Scientist: The target is an ABC transporter ATP-binding protein.

Target sequence: MINYKRHRRAVERLYEDKCTISRMVDVVKPSGEKRKELQAVYTDQSCKLSQKALASNGQTETANNIAYETKLFIAPEMEIRQGDTIEVTRYGRMLKFIAGEPFVYGSHQEVSMQRKGKA

Starting minibinder: DEEEEEEEEEIKKLLKQLKRVLERMKKNGSEDFKEQAKAIARQLLKLVDDNFDDEINSIVSMLLFMLEDEENFDEFVEIILFVIEDLIEEFEEQ

Predicted starting complex, target first:
């Protein structure tokens, strides 16, 4: 028997990071012009950013020698969508990511992520 | 039934082994124990992935992913141990 509330409390102790989740929304300007703008839909959410370095024997001829697999672990209640921008802060350092498809479980959800605009 | 109980006992044994290795790693800081912990976690994931429900699989997968995170490994070991103890308790309700 799976006790989701107990497991949730256990994994929540891992959440040392904070994040802001933003997505593109349609905005109508005073001129009547329609634009897409990035707006925060969740702010200051506890989460855990984790990165696993992938082994790379086939280095590219560019200087980028290490590939990473990046995941976000966060409470399951937030509706995260593929394409959302996620800004994660740990100890004052901020990194930006683009959310992939989330997988939602009873105790948490995990979101594969790609680093936004930086090597 | 009896086959399911045998699989649960193997999972419990691996969880206890993982706990002991992490406790020794926390105490000593050895890279050998870190690699042992990852190996045990991979064995756990394979066993759980084949036989058990997605929630337990997801927790084990999350722990393995965090154990492979090189930047903050030492800071998480105590909390990872707490999560492992929660999983062991899940299987000790006999």
């Amino acid at each position: 028997m799976i006790n989701y509330k107990r497991h949730r409390r256990a994994v929540e102790r891992l959440y040392e990071d904070k994040c802001t989740i933003s997505r593109m929304v349609d905005v109508v300007k005073p001129s009547g012009e329609k634009r897409k703008e990035l707006q925060a839909v969740y702010t200051d959410q506890s989460c855990k950013l984790s990165q696993k370095a992938l082994a790379s024997n086939g280095q590219t001829e560019t200087a980028n020698n290490i590939a990473y697999e990046t995941k976000l672990f966060i409470a399951p209640e937030m509706e995260i969508r593929q394409g959302d921008t996620i800004e994660v802060t740990r100890y004052g350092r901020m990194l930006k990511f683009i959310a992939g498809e989330p997988f939602v479980y009873g105790s948490h959800q995990e979101v594969s992520m790609q680093r936004k605009g930086k090597a | 039934d009896e086959e399911e109980e045998e699989e649960e006992e193997e999972i419990k044994k691996l969880l206890k082994q993982l706990k002991r290795v992490l406790e020794r790693m926390k105490k000593n800081g050895s890279e050998d124990f870190k690699e042992q912990a990852k190996a045990i976690a991979r064995q756990l994931l394979k066993l759980v992935d084949d036989n058990f429900d997605d929630e337990i699989n997801s927790i084990v997968s999350m722990l393995l992913f965090m154990l492979e995170d090189e930047e903050n490994f030492d800071e998480f070991v105590e909390i990872i141990l707490f999560v492992i103890e929660d999983l062991i308790e899940e299987f000790e309700e006999q």

Colleague: The structures and binding changes we discuss are all computational predictions, not observations.

Scientist: What does I56V+F76Y+F82Y+E90P do to the binder?

Colleague: It gives a predicted loss, so the starting design remains our template. Val56 lets go of target Ile2, while Tyr76 and Tyr82 lose packing against target Glu16 and Arg13, respectively. Pro90 gives up a salt bridge to target Arg6 and a hydrogen bond to target His7, and proline may also distort helix 4. Any of these could contribute.

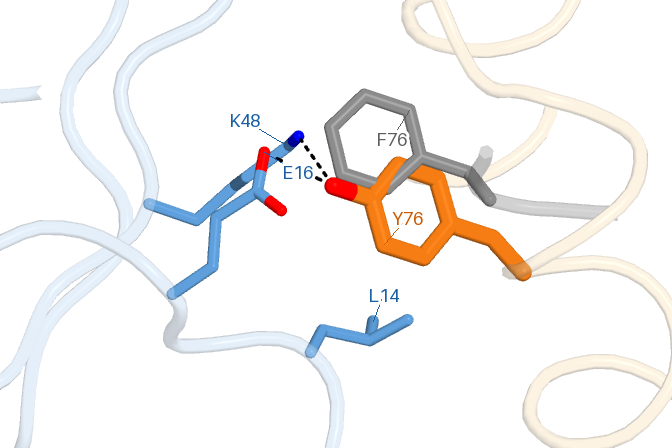
F76Y beside target Leu14, Glu16 and Lys48, with the old side chain gray, the new one orange and target residues blue. Each close-up shows one of several predicted models, with close polar atoms joined by dashes; only those that persist from model to model count as bonds in the text.

Scientist: How about D53I+I59T+F65I+E70D?

Colleague: Predicted affinity decreases sharply. No reliable bound structure emerges, so we have only the old contacts to reason from. Binder Asp53 and Ile59 rest on target Ile2 and His7, while Phe65 covers a patch of target strands including Ser50, Lys71 and Phe73. Isoleucine may be too small to replace that ring, though its effect isn't isolated.

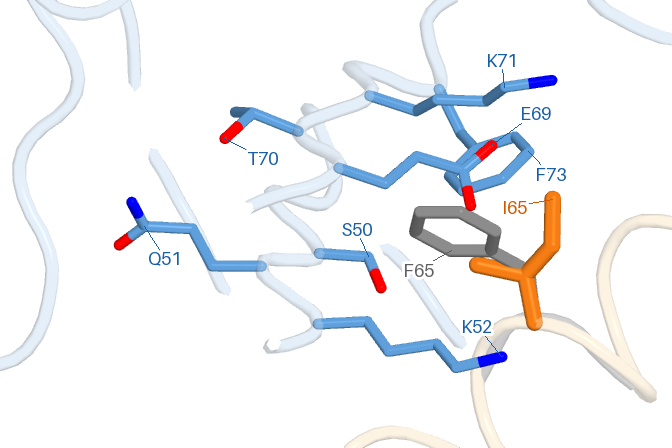
F65I with the target strand residues around Ser50, Lys71 and Phe73.

Scientist: And N72Y+V83L?

Colleague: Predicted affinity is essentially unchanged, and the template stays. Tyr72 gains packing against target Glu16. Further along helix 4, Leu83 meets target His7 in place of the Ala10, Val11 and Leu14 that valine touched, which looks like an even exchange.

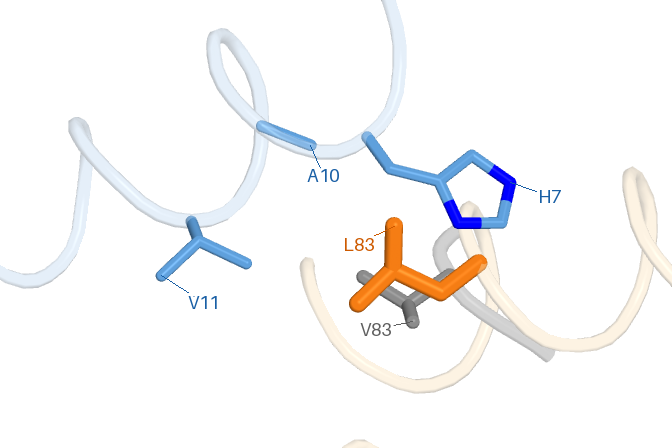
V83L near target His7, Ala10 and Val11, with the old binder overlaid on the new pose.

Scientist: What happens with E71Q+D86E+E89D+E93D?

Colleague: This mutant scores level with the template and isn't kept. Glu86 loses the aspartate's hydrogen bond to target His7, but binder positions 86, 89 and 93 all form salt bridges with target Arg6. That flexible arginine seems to accept acids of either length. Gln71 makes no lasting contact.

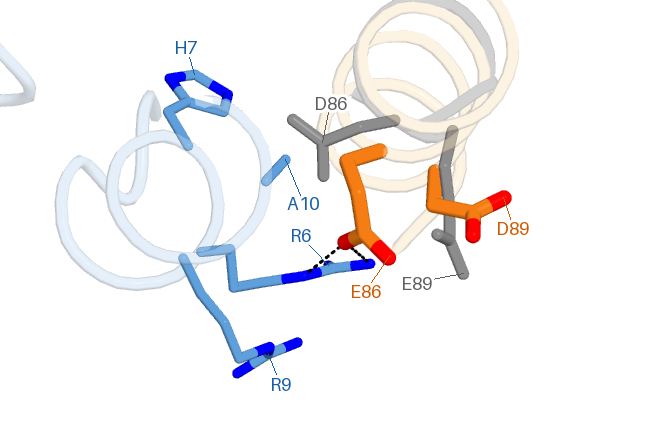
D86E+E89D alongside target Arg6, His7, Arg9 and Ala10.

Scientist: What about F82M alone?

Colleague: It is expected to reduce affinity. The phenylalanine in helix 4 lies against target Ala10 and Arg13, which methionine only grazes. Elsewhere, binder Glu55 and Ile59 lose contact with target Gly106 and His7, respectively, so part of the cost may come from a shift in how the binder sits.

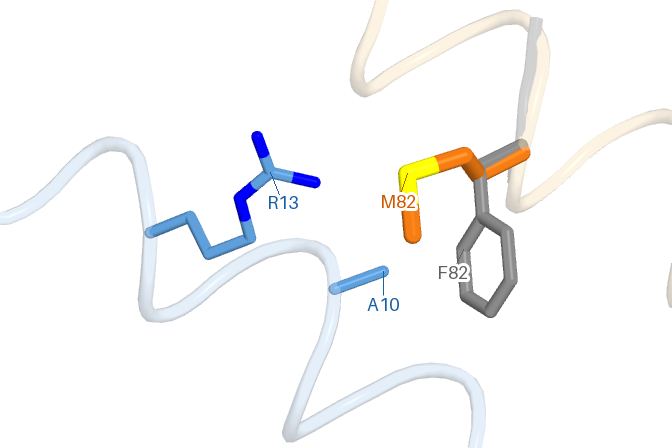
F82M next to target Ala10 and Arg13, with the old binder superimposed on the new pose.

Scientist: How does E55D+I59Q+M66K+D86N fare?

Colleague: It is expected to be a much weaker binder, and its placement on the target is uncertain. In the template, Met66 touches target Leu14, Lys48 and Phe73, so lysine there would plausibly bury a charge beside another positive one. The other substitutions could disturb contacts with the target's Gly106 loop and His7, and the blame can't be divided.

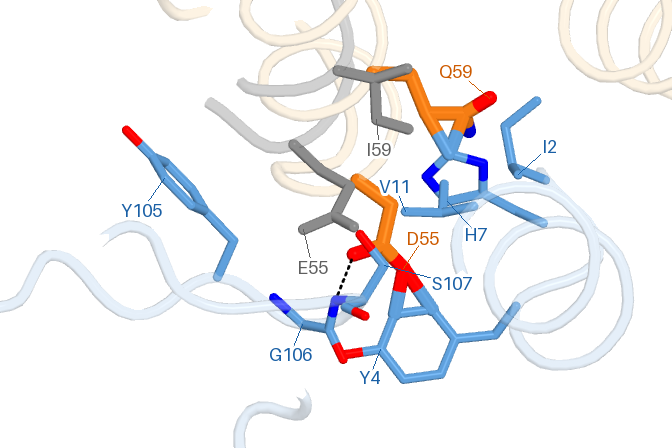
E55D+I59Q with target residues including Tyr4, His7, Gly106 and Ser107.

Scientist: And I56L+E70P+F82R+D86N?

Colleague: The prediction is neutral, leaving the template in place. Leu56 still touches target Ile2, and Pro70 only brushes the target. Arg82 brings a like charge near target Arg13, and Asn86 loses the salt bridge to target Arg6. New packing elsewhere, such as binder Phe76 against target Leu14, may compensate. In this combination, the ring at 82 appears dispensable.

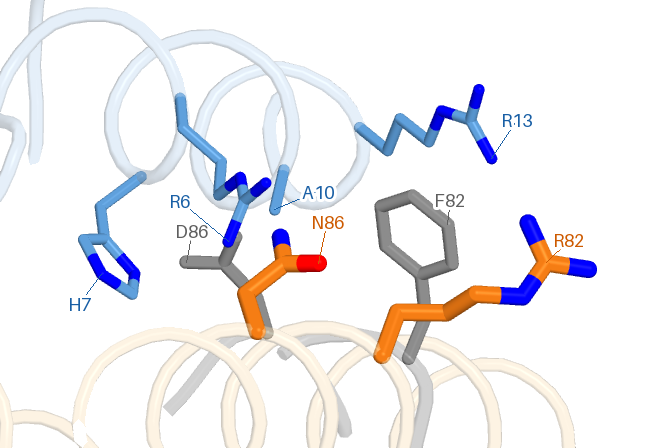
F82R+D86N facing target Arg6, His7, Ala10 and Arg13.

Scientist: What comes of V83I+D86L?

Colleague: A predicted gain, and this mutant becomes the template. Ile83 holds target Ala10 and Val11, though no longer Leu14. Leu86 trades the aspartate's polar bonds for packing alone against target Arg6 and His7. More nonpolar surface on helix 4 may suit this target helix, but neither substitution can be credited separately.

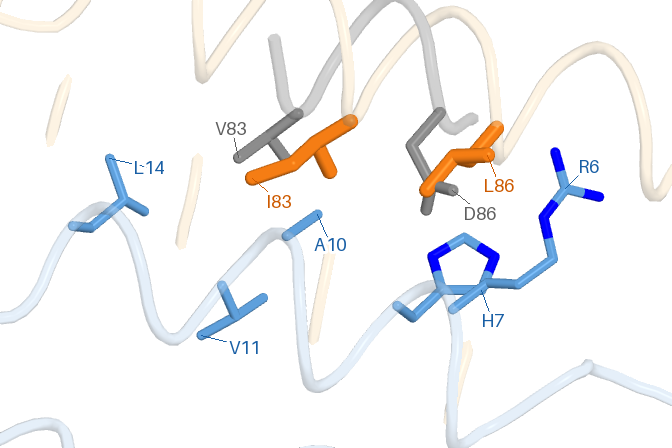
V83I+D86L against target Arg6, His7, Ala10, Val11 and Leu14.

Scientist: What does M62V do on that template?

Colleague: It causes a large predicted loss. Met62 extends from helix 3 to target Val11, Phe73 and His108, whereas valine no longer reaches Val11. The long, flexible side chain probably fills a space between the target's helix and strands that a short, branched one leaves partly empty.

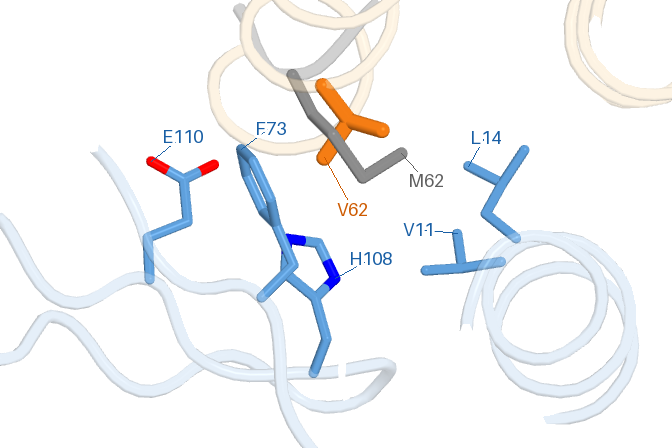
M62V among target Val11, Leu14, Phe73, His108 and Glu110.

Scientist: And M62V+E75K?

Colleague: It scores below the template, though less severely than M62V alone. Val62 again misses target Val11. Lys75, however, replaces an acid close to target Glu16 with a salt bridge to it, and hydrogen bonds to target Tyr91. The comparison suggests that this charge reversal repays part of the cost.

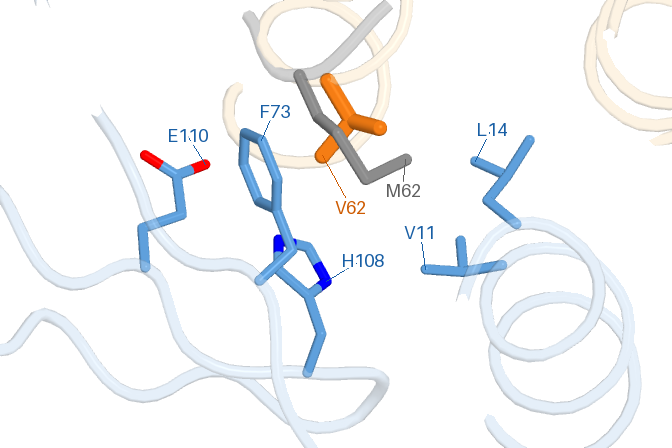
M62V in this mutant, with target Val11, Phe73 and His108 among the residues drawn.

Scientist: How about S58G+F65W?

Colleague: Expected affinity holds about steady, so the pair isn't adopted. Gly58 swaps serine's packing against target Tyr105 for a backbone hydrogen bond to target His108. Trp65 covers the same strand patch as phenylalanine and adds target Thr70, so this surface seems to accommodate a larger aromatic ring.

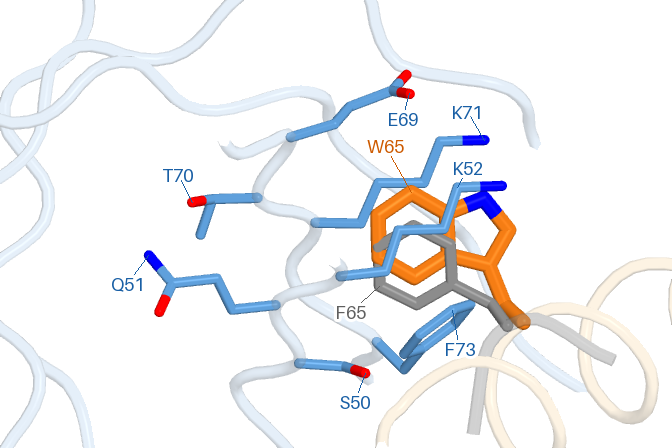
F65W over target residues including Ser50, Lys52, Thr70 and Phe73.

Scientist: What about N28E+E75K+F76D+L87T?

Colleague: This is expected to be a stronger binder, and it becomes the template. Lys75 forms a salt bridge with target Glu16, and Asp76 forms one with target Lys48 while still touching target Leu14. Each also has like charges nearby, but the pairing may outweigh that. Thr87 hydrogen bonds to target His7 where leucine only packed, and Glu28 makes no stable contact. The gain belongs to the set.

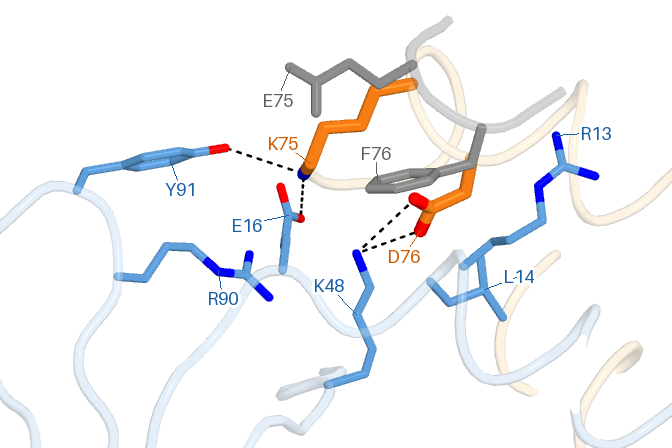
E75K+F76D near target Leu14, Glu16, Lys48, Arg90 and Tyr91.

Scientist: What is the effect of I59F+K75L?

Colleague: Predicted affinity decreases greatly. Phe59 in helix 3 keeps target His7 but loses target Tyr4, perhaps because the ring fits less well than isoleucine. Leu75 cannot form the salt bridge to target Glu16. Either change, or both, could be responsible.

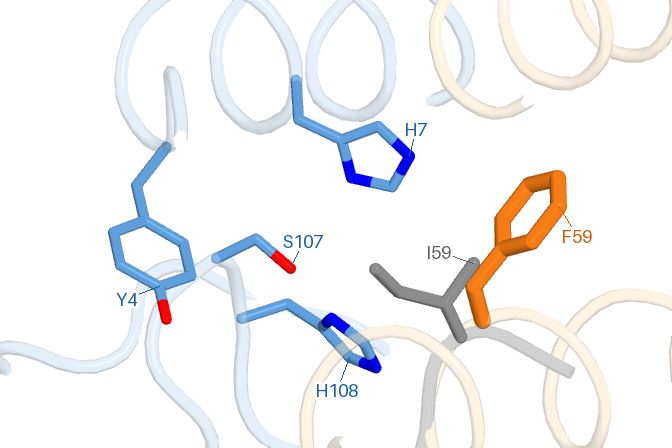
I59F beside target Tyr4, His7, Ser107 and His108.

Scientist: And S58G by itself?

Colleague: It is expected to enhance affinity, and it joins the template. Again, packing against target Tyr105 gives way to a backbone hydrogen bond with target His108. Glycine usually destabilizes a helix, but here it may let helix 3 approach the target loop. The earlier neutral mutant also carried Trp65 and had a different template, either of which might have masked the benefit.

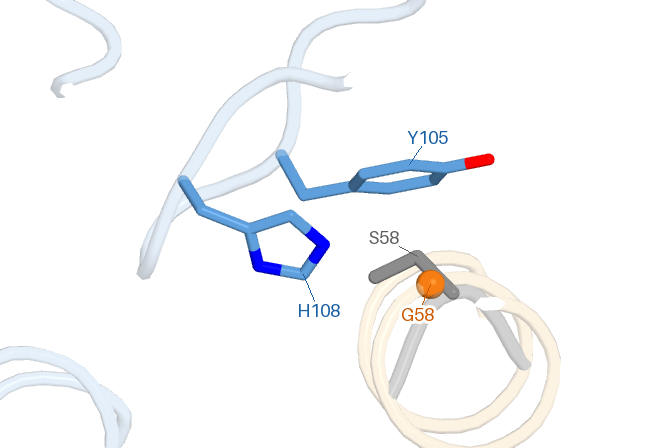
S58G with target Tyr105 and His108.

Scientist: How does D69P turn out?

Colleague: It brings a predicted loss. Asp69, in the loop after helix 3, hydrogen bonds to target Ser50 and the backbone of target Gln51. Proline's side chain can do neither and only skims that strand. Binder Glu68 also loses its salt bridge to target Lys52, possibly because the stiffer loop repositions it.

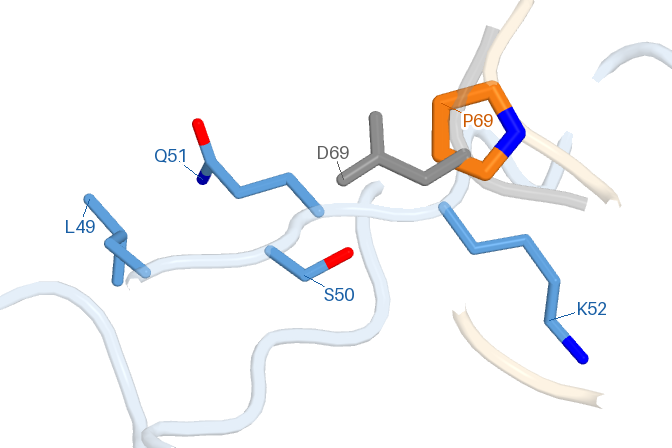
D69P along target Leu49, Ser50, Gln51 and Lys52.

Scientist: What about S61H+E68Y+N72F+L86N?

Colleague: That mutant is expected to be a weaker binder. His61 loses a hydrogen bond to target Glu110, Tyr68 loses the salt bridge to target Lys52, and Phe72 abandons hydrogen bonds to target Arg90 and the Leu49 backbone. Asn86 gains a hydrogen bond to target Arg6 but leaves His7. Together, the new side chains seem poor replacements for those interactions.

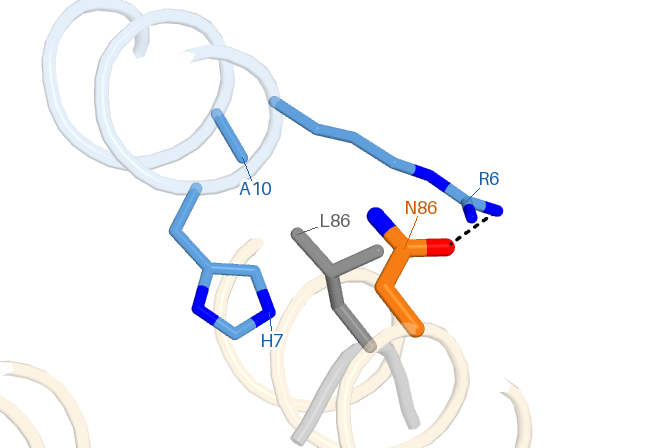
L86N opposite target Arg6, His7 and Ala10.

Scientist: And E55G+I56L?

Colleague: There is no appreciable predicted change, so the template stands. Leu56 preserves packing against target Ile2. Gly55 gives up contact with target Tyr105 and a hydrogen bond to the backbone of target Gly106. The contacts don't explain why that costs so little.

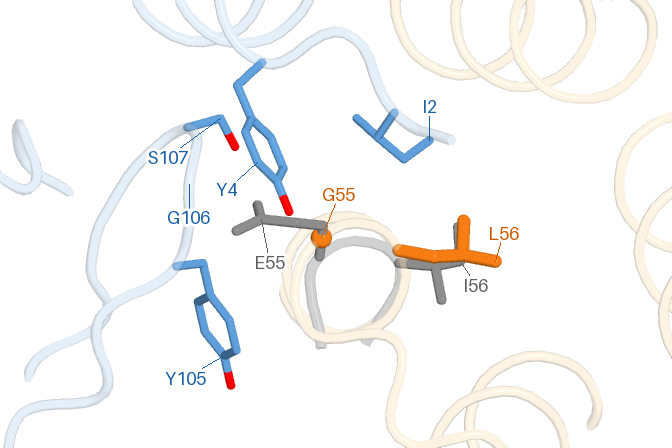
E55G+I56L near target Ile2, Tyr4, Tyr105, Gly106 and Ser107.

Scientist: What does D54K+N72S do?

Colleague: It scores about the same as the template and isn't carried forward. Lys54 lies against target Tyr105 and hydrogen bonds to the backbone of target Val104. Ser72 bonds to target Lys48 in place of Leu49 and Arg90, so gains and losses may cancel.

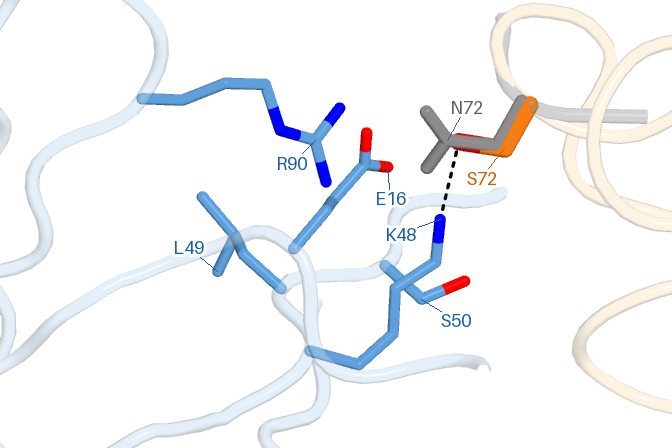
N72S among target Glu16, Lys48, Leu49, Ser50 and Arg90.

Scientist: Which design is best overall?

Colleague: The template carrying N28E+S58G+E75K+F76D+V83I+D86L+L87T. It shows a large predicted gain over the start, and its interface is modelled with confidence.

Final sequence: DEEEEEEEEEIKKLLKQLKRVLERMKKEGSEDFKEQAKAIARQLLKLVDDNFDDEINGIVSMLLFMLEDEENFDKDVEIILFIIELTIEEFEEQ

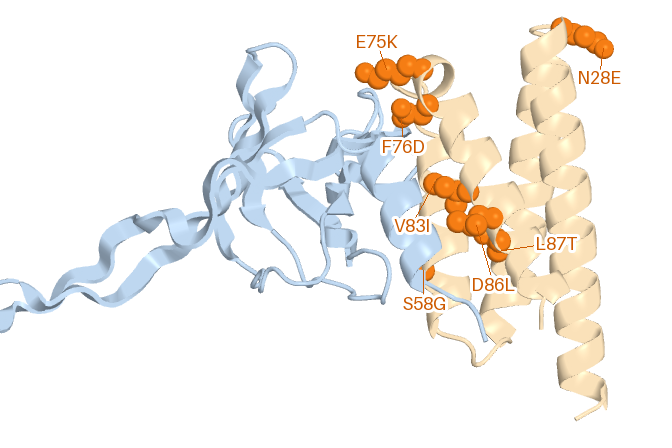
The whole final complex, with the target pale blue, the binder pale orange and side chains that differ from the start as orange spheres.

Scientist: So what does this target want from a binder?

Colleague: The predictions favor a nonpolar center on helix 3. The clearest case is a long side chain at 62, where methionine reaches target Val11, Phe73 and His108. Combined substitutions also point to an aromatic ring at 65, isoleucine at 59 and methionine at 66. Glycine at 58 helps in the final setting, apparently through its backbone bond to target His108. On helix 4, Ile83 and Leu86 are favored together against the target helix.

Around that center, the predictions favor matched polar partners: binder Lys75 with target Glu16, Asp76 with target Lys48, Asp69 with target Ser50 and Gln51, Thr87 with target His7, and acids near target Arg6. They argue against valine at 62, proline at 69 and methionine at 82, each of which is costly alone. Less directly, they discourage a charge at 66, a smaller side chain at 65, polar or aromatic replacements at 59, and rings in place of the polar contacts at 61, 68 and 72.